# Design review: a minibinder against NusG

The target was the transcription termination/antitermination protein NusG from Eubacteriales.

Target sequence: MNWYAIFVETGFEDEVCLFINKRKIQIYNNIEYNLLVPKRRIYERKQGVRREVTKIMFPGYVLLETNNINEFYSRTRGGPHIIKFLKNNYNFLEVGVDEIKQILHMVDQEGFINISQALIMNDRIKIMEGPLLGQEGIIKKIDKRKGRAKVQFTINYNTLLIDLGIDIIQKIEASS

Starting binder: QTREERMDRLAIQAAGYMIKIDQLLEDVDDPELEREFERLMREMFRAFRRENLEGMEKVFEEIIRLYEEVKAANQ

Computed backbone of the complex, before any changes:
């Protein structure tokens, strides 16, 4: 089974997933599929108030795992808000194995990359819980004030720094 | 290369900019910039759905300009 990207109207990613799942295309022999709209929970500051929000990681994309992309496409094309299955040189554009493995490692069962919990210990940040635990090596930058860690992701030839949420829950100093 | 290939390549490039703009807007409290972003996303969808490559190119230029504007507002 391989992973692909469906290009959809931004803001309708979840609705496209519902449409596809309601078509019951698995009734057609040997079609297996999974859909993913990866989301990140972060802190956002609006109107002077900092709050936890959920954002889609890749607006306009629905990630698809299937054993039969040609039959999946034929059964779902022309659905509402589905723009296109992206192609490269006449082949459906696959999402790279390492790219999707990184995303799948961090999402929970519902497709969320949740806020990681961190401590400050002697001016160093230590991840205590969450998707960044044990993944400190892929963090490119931390913004303590905004509660964000920049992590590099690549999707469909776009290399992006994606903000993931961190919550600094305590500062510990052995001796000040 | 085909008109379809050019449209797909442009859509991929635009999506990259849209992801960057969306993140930058998280820290910018400017409803006008948010509305302009939403408008450009809708216009790109419409152009792509109509197979209007020239329309997609125009919207892509507007997306790049918005990216620079939002980047400046984020500084």
């Amino acid at each position: 089974m391989n992973w692909y990207a469906i290009f959809v109207e931004t803001g309708f990613e979840d609705e496209v997933c519902l449409f596809i799942n309601k078509r019951k295309i698995q009734i057609y022999n040997n079609i297996e599929y999974n859909l993913l709209v990866p989301k990140r929970r972060i802190y956002e500051r609006k109107q002077g108030v900092r709050r936890e929000v959920t954002k889609i990681m890749f607006p306009g994309y629905v990630l698809l795992e299937t054993n039969n992309i040609n039959e999946f496409y034929s059964r779902t094309r022309g659905g509402p808000h589905i723009i296109k299955f992206l192609k490269n040189n006449y082949n459906f554009l696959e999402v790279g194995v390492d790219e999707i493995k990184q995303i799948l490692h961090m999402v929970d069962q519902e497709g969320f990359i949740n806020i990681s919990q961190a401590l400050i210990m002697n001016d160093r940040i230590k991840i205590m819980e969450g998707p960044l635990l044990g993944q400190e090596g892929i963090i490119k930058k931390i913004d303590k004030r905004k509660g964000r860690a920049k992590v590099q992701f690549t999707i469909n030839y776009n290399t992006l720094l994606i903000d993931l949420g961190i919550d600094i829950i305590q500062k510990i100093e052995a001796s000040s | 290369q085909t008109r379809e290939e050019r449209m797909d390549r442009l859509a991929i490039q635009a999506a990259g900019y849209m992801i960057k703009i969306d993140q930058l807007l998280e820290d910018v409290d400017d409803p006008e910039l948010e509305r302009e972003f939403e408008r450009l996303m809708r216009e790109m969808f419409r152009a792509f759905r109509r197979e209007n490559l020239e329309g997609m190119e125009k919207v892509f230029e507007e997306i790049i300009r918005l990216y620079e504007e939002v980047k400046a507002a984020n500084q």

Every structure and every effect on binding described here was predicted by a model, not measured.

## Mutant 1

By the model, p.Thr2Trp/p.Glu5Tyr was about as likely to bind as the starting binder, which remained the working design. Both original residues, early in helix 1, grazed target Tyr90, and Glu5 also reached target Asn89. The aromatic replacements added little: Trp2 found no steady partner, and Tyr5 only brushed Asn89.

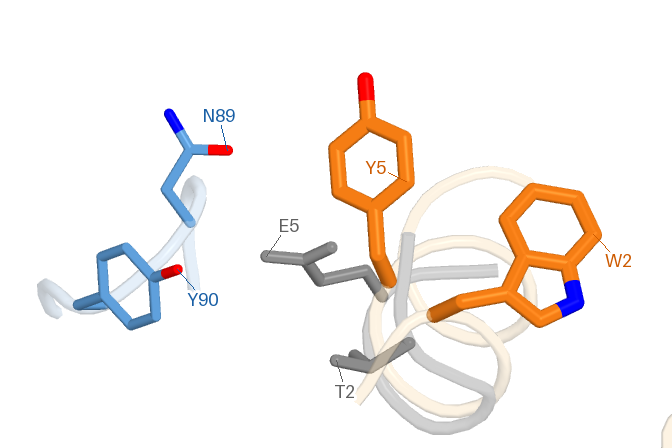
The p.Thr2Trp/p.Glu5Tyr edits near target Asn89 and Tyr90, with old side chains gray, new ones orange and target residues blue. In every panel, a dashed line is a polar contact in that particular model; the text follows the consensus of the predictions, so the two can differ.

## Mutant 2

With p.Ile12His/p.Asp27Gln, predicted binding became far less likely. Binder Ile12 had rested against target Leu86, while Asp27 paired with target Lys146 and Arg148. Losing hydrophobic packing or charge pairing could explain the drop, but the mutant could not be placed reliably.

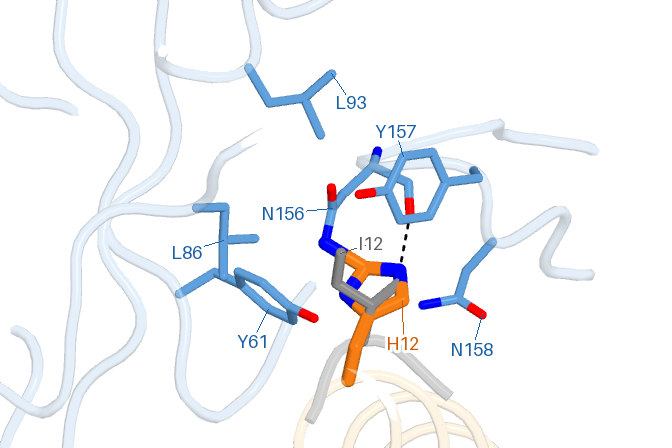
The p.Ile12His edit beside target Tyr61, Leu86, Leu93 and Asn158.

## Mutant 3

The model rated p.Glu5Leu/p.Phe45Tyr far more likely to bind, and it became the working design. Leu5 packed against target Asn89 and Tyr90, which glutamate had only grazed. On helix 2, Tyr45 kept phenylalanine's contacts with target Glu9 and Ile83, added Phe7 and hydrogen-bonded to Thr10. Both the nonpolar leucine and the new hydroxyl plausibly helped, though neither was tested alone.

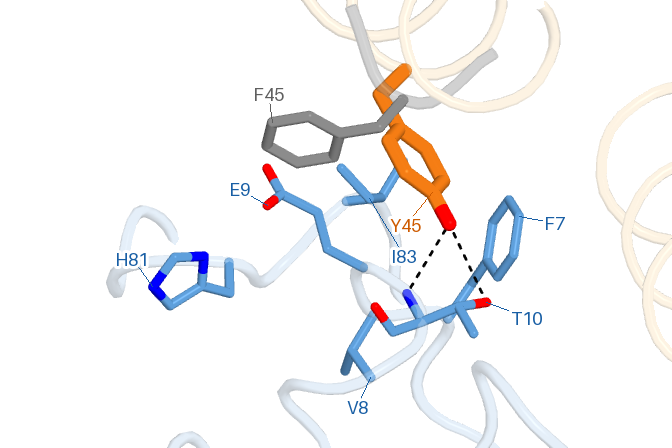
The p.Phe45Tyr edit among target Phe7, Glu9, Thr10 and Ile83.

## Mutant 4

The edits p.Ile19Ala/p.Met41Asn left the design far less likely to bind, by the model. Binder Ile19 had contacted target Phe58, Pro59, Tyr61 and Leu160, whereas Met41 scarcely reached target Thr10. Alanine may have underfilled that hydrophobic patch, although no dependable pose emerged to show it.

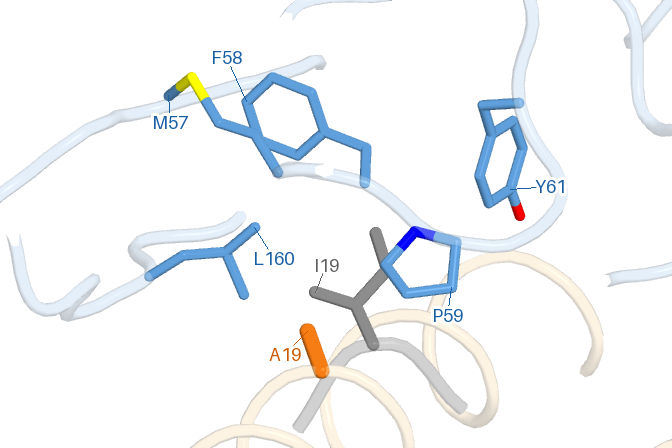
The p.Ile19Ala edit against target Phe58, Pro59, Tyr61 and Leu160.

## Mutant 5

After p.Ala15Met/p.Lys20Gln, the modelled likelihood of binding was essentially unchanged, and neither edit was kept. Met15 retained alanine's contacts with target Phe7 and Tyr61 and added Gly60. Gln20 stayed on target Leu160 and gained a hydrogen bond to the Leu161 backbone. Losses elsewhere, including binder Thr2's hydrogen bond to target Tyr90, may have offset these gains.

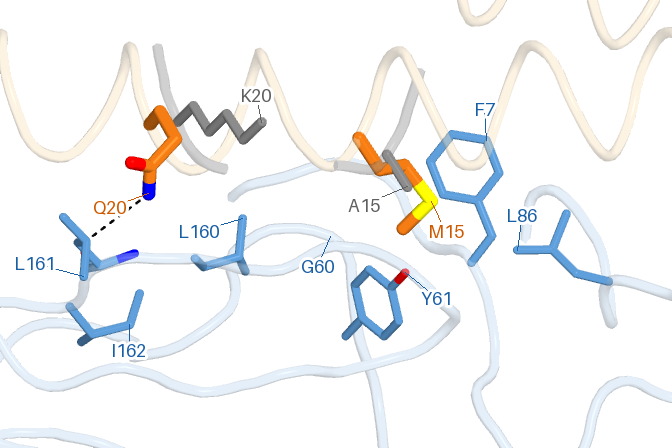
The p.Ala15Met/p.Lys20Gln edits with target Phe7, Tyr61, Leu160 and Leu161.

## Mutant 6

Carrying p.Met18Val/p.Gln23Asn, the design was more likely to bind in the model, so both edits joined the working design. Val18 touched target Phe7, as methionine had. The shorter amide of Asn23 kept the hydrogen bond to target Leu161's backbone, lost the one to Asp163 and packed against Leu160 instead of Ile162. The smaller side chains may have let helix 1 settle better, since binder Ile12 gained contacts with target Leu86 and Asn88, and binder Ala14 with target Phe7.

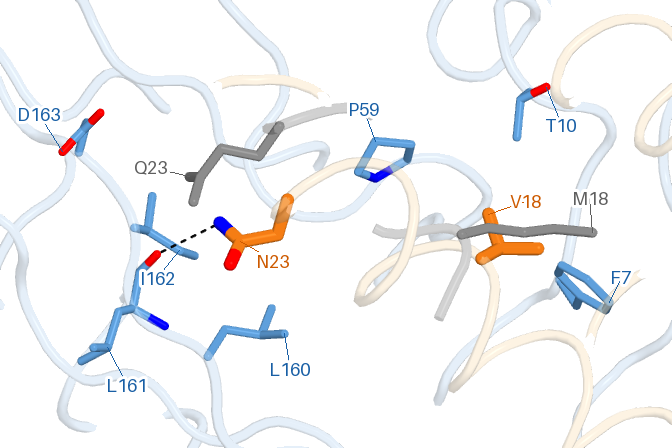
The p.Met18Val/p.Gln23Asn edits near target Phe7 and Leu160 through Asp163.

## Mutant 7

Binding was predicted to be far less likely for p.Ala15Met/p.Phe48His. Binder Ala15 had nestled against target Phe7, Tyr61 and Leu86; in a shifted pose, Met15 met Tyr61, Ile155 and Asn158. His48 kept phenylalanine's contact with target Ile83 and added Phe7 and a hydrogen bond to Lys84. Methionine's bulk may have displaced the helix, although the previous working design had tolerated it.

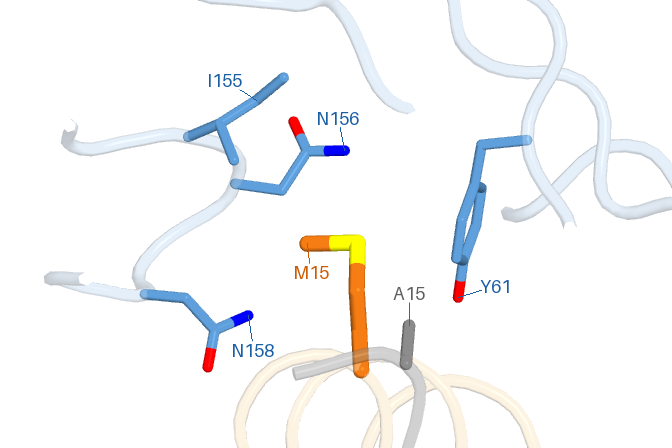
The p.Ala15Met edit near target Tyr61, Ile155 and Asn158, with the old binder laid onto the new pose.

## Mutant 8

Tried on the updated working design, p.Ile19Ala/p.Met41Asn came out far less likely to bind, by the model. Ala19 still touched target Pro59, Tyr61 and Leu160 but no longer reached Phe58 or Asn158. Asn41 merely skimmed target Glu9 and Thr10, where methionine had packed against Thr10. Thinner nonpolar packing is a likely cause, and binder Asn23 also lost its bond to target Leu161.

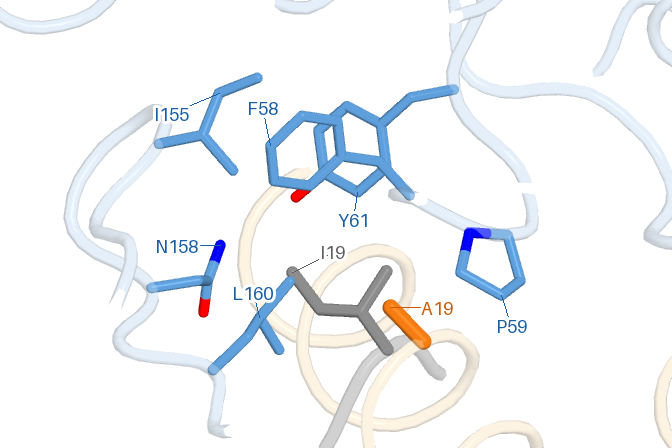
The p.Ile19Ala edit among target Phe58, Pro59, Tyr61, Asn158 and Leu160.

## Mutant 9

The model judged p.Ile12Val/p.Ala15Met far less likely to bind. Binder Ile12 had spanned target Leu86, Asn88 and Leu93, but the smaller valine reached only Leu86. Met15 traded target Leu86 for Gly60, while binder Ala14 and Val18 came away from target Phe7. Together the edits appeared to loosen the middle of helix 1.

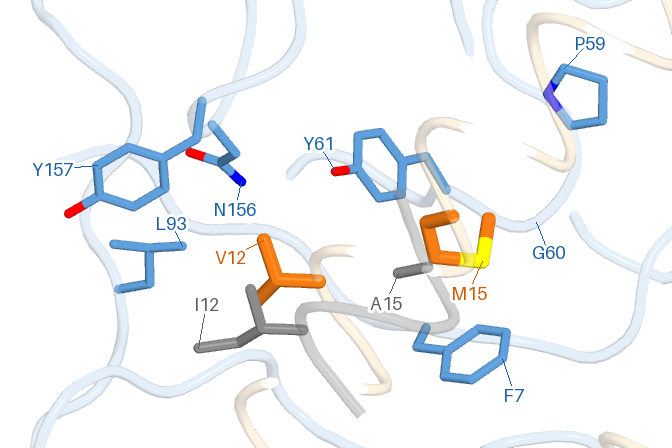
The p.Ile12Val/p.Ala15Met edits beside target Phe7, Gly60, Tyr61 and Leu93.

## Mutant 10

For p.Ala15Met/p.Glu26Asp, the predicted likelihood of binding fell sharply. Binder Glu26 had formed salt bridges with target Arg40, Lys55 and Arg148, and the shorter aspartate missed Arg148. The pose shifted, leaving Met15 only target Tyr61 to pack against. Either lost reach or added bulk could have been responsible.

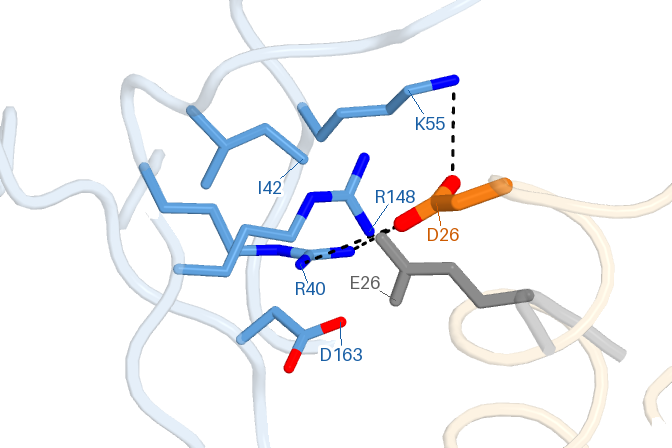
The p.Glu26Asp edit facing target Arg40, Lys55 and Arg148.

## Mutant 11

Introducing p.Leu5Gln/p.Phe48His made binding far less likely in the model. Polar Gln5 gave up leucine's packing against target Asn89 and Tyr90, and the binder shifted. His48 touched target Phe7 and Lys84 as well as Ile83, so its contacts alone suggested no penalty. Reduced hydrophobicity at either site may have mattered.

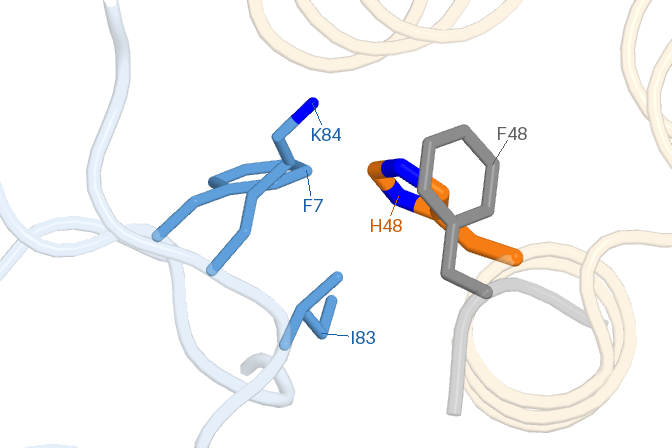
The p.Phe48His edit with target Phe7, Ile83 and Lys84.

## Mutant 12

The pair p.Asp8Asn/p.Ile12Leu was about as likely to bind as the working design, by the model, and was not adopted. Neutral Asn8 lost the salt bridge to target Lys84 but touched Leu86 and hydrogen-bonded to the Lys87 backbone. Leu12 lay against target Tyr61 and Asn158, away from isoleucine's partners. Because the binder took a different pose, this said little about tolerance in the original one.

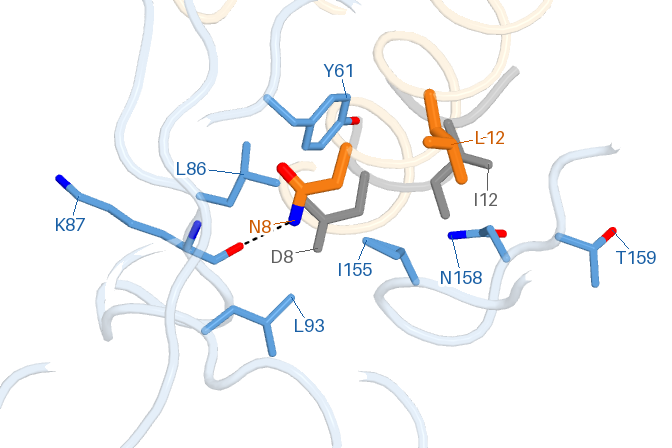
The p.Asp8Asn/p.Ile12Leu edits near target Tyr61, Leu86, Lys87 and Asn158, with the old binder overlaid on the new pose.

## Mutant 13

According to the model, p.Asp8Glu/p.Arg49His was far less likely to bind. Binder Asp8 had paired with target Lys84, and Arg49 had hydrogen-bonded to the backbone of target Gly78, Gly79 and Ile82. Histidine probably lacked the reach to serve that loop, but the mutant's placement was too uncertain to confirm this.

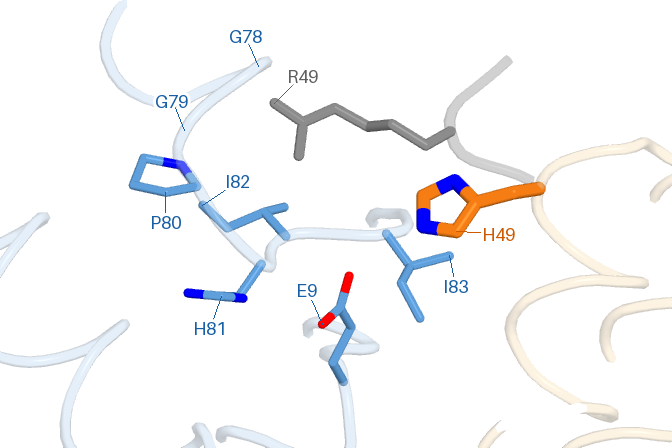
The p.Arg49His edit beside target Gly78 through Ile83.

## Mutant 14

With p.Leu5Met/p.Asp8Pro, the model found binding far less likely. Met5 held target Tyr90 but lost Asn89, while Pro8 forfeited the salt bridge to target Lys84 and only brushed Lys87 and Asn89. Proline, which lacks a backbone amide hydrogen, may also have strained helix 1.

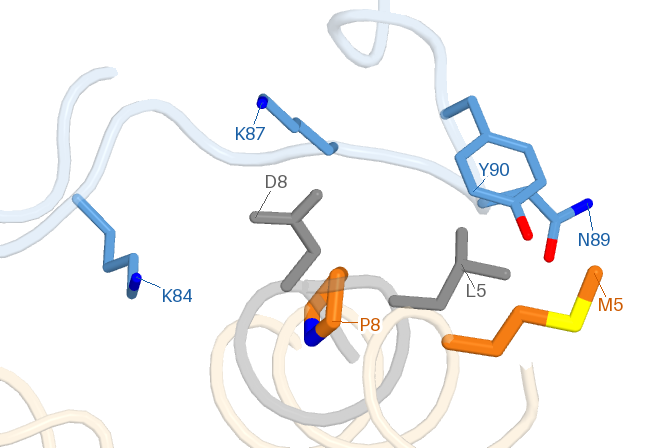
The p.Leu5Met/p.Asp8Pro edits near target Lys84, Lys87, Asn89 and Tyr90.

## Mutant 15

The p.Glu4Leu/p.Glu26Ala mutant was predicted to be far less likely to bind. Binder position 4 made only glancing contacts before and after. Ala26 could not replace glutamate's salt bridges to target Arg40, Lys55 and Arg148, and the pose shifted. That lost charge seemed the likelier cause, even though binder Asp22 picked up target Arg40.

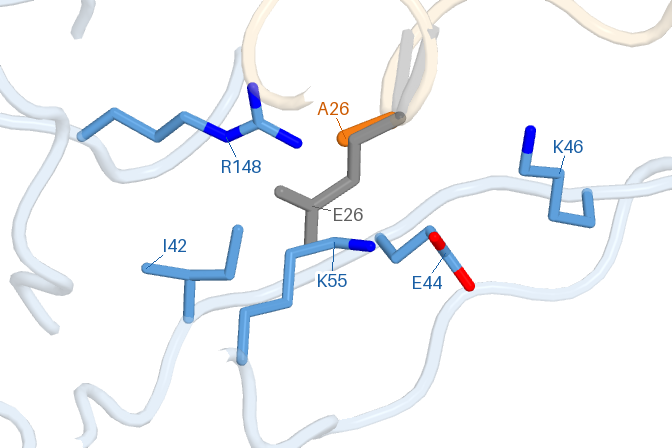
The p.Glu26Ala edit near target Ile42, Lys55 and Arg148, with the old binder superimposed on the new pose.

## Mutant 16

Under p.Asp27Tyr/p.Phe48Trp, modelled binding was far less likely. Tyr27 exchanged a salt bridge with target Lys150 for hydrogen bonds to Lys150 and Asp163. Trp48 kept target Ile83 and added Lys84. The larger rings may have disturbed their neighbours: binder Glu26 lost its bridge to target Lys55, and binder Arg49 its bond to target Ile82.

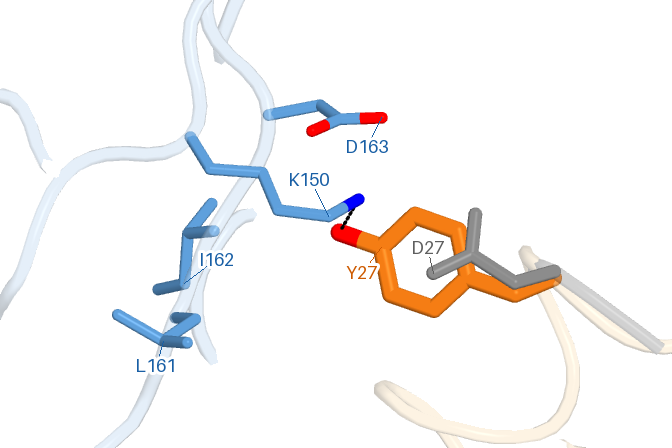
The p.Asp27Tyr edit beside target Lys150 and Asp163.

## The resulting design

The best design was mutant 6, carrying p.Glu5Leu/p.Met18Val/p.Gln23Asn/p.Phe45Tyr. By the model, it was far more likely to bind than the starting binder, and its interface was predicted with confidence.

Final binder: QTRELRMDRLAIQAAGYVIKIDNLLEDVDDPELEREFERLMREMYRAFRRENLEGMEKVFEEIIRLYEEVKAANQ

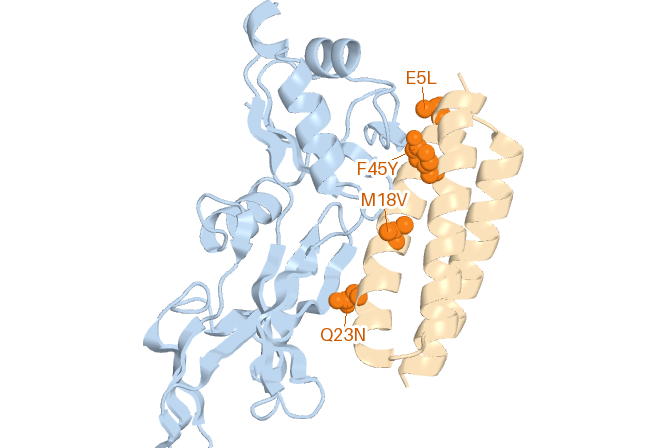
The final complex, with the target pale blue, the binder pale orange and the side chains changed from the start as orange spheres.

## What NusG wants from a binder

The predictions favored a nonpolar face on helix 1: Leu5 against target Asn89 and Tyr90, Ile12 against target Leu86 and Leu93, compact Ala15 and Val18 over target Phe7, and Ile19 filling the patch around target Phe58, Tyr61 and Leu160. Polar anchors flanked it, with Asp8 at target Lys84, Asn23 at the target's Leu161 backbone, and the long acid Glu26 among target Arg40, Lys55 and Arg148. On helix 2, they favored aromatic Tyr45 and Phe48 over target Ile83, with Arg49 reaching the adjoining loop's backbone.

Because edits came in pairs, warnings about single positions remain inferences. The predictions disfavored mutants that shrank Ile12 or Ile19, shortened or neutralized Glu26, put proline in helix 1, or replaced Asp27, Met41, Phe48 or Arg49. Methionine at position 15 was tolerated once, but accompanied a large predicted loss every time Val18 and Asn23 were present, so alanine remained the favored choice there.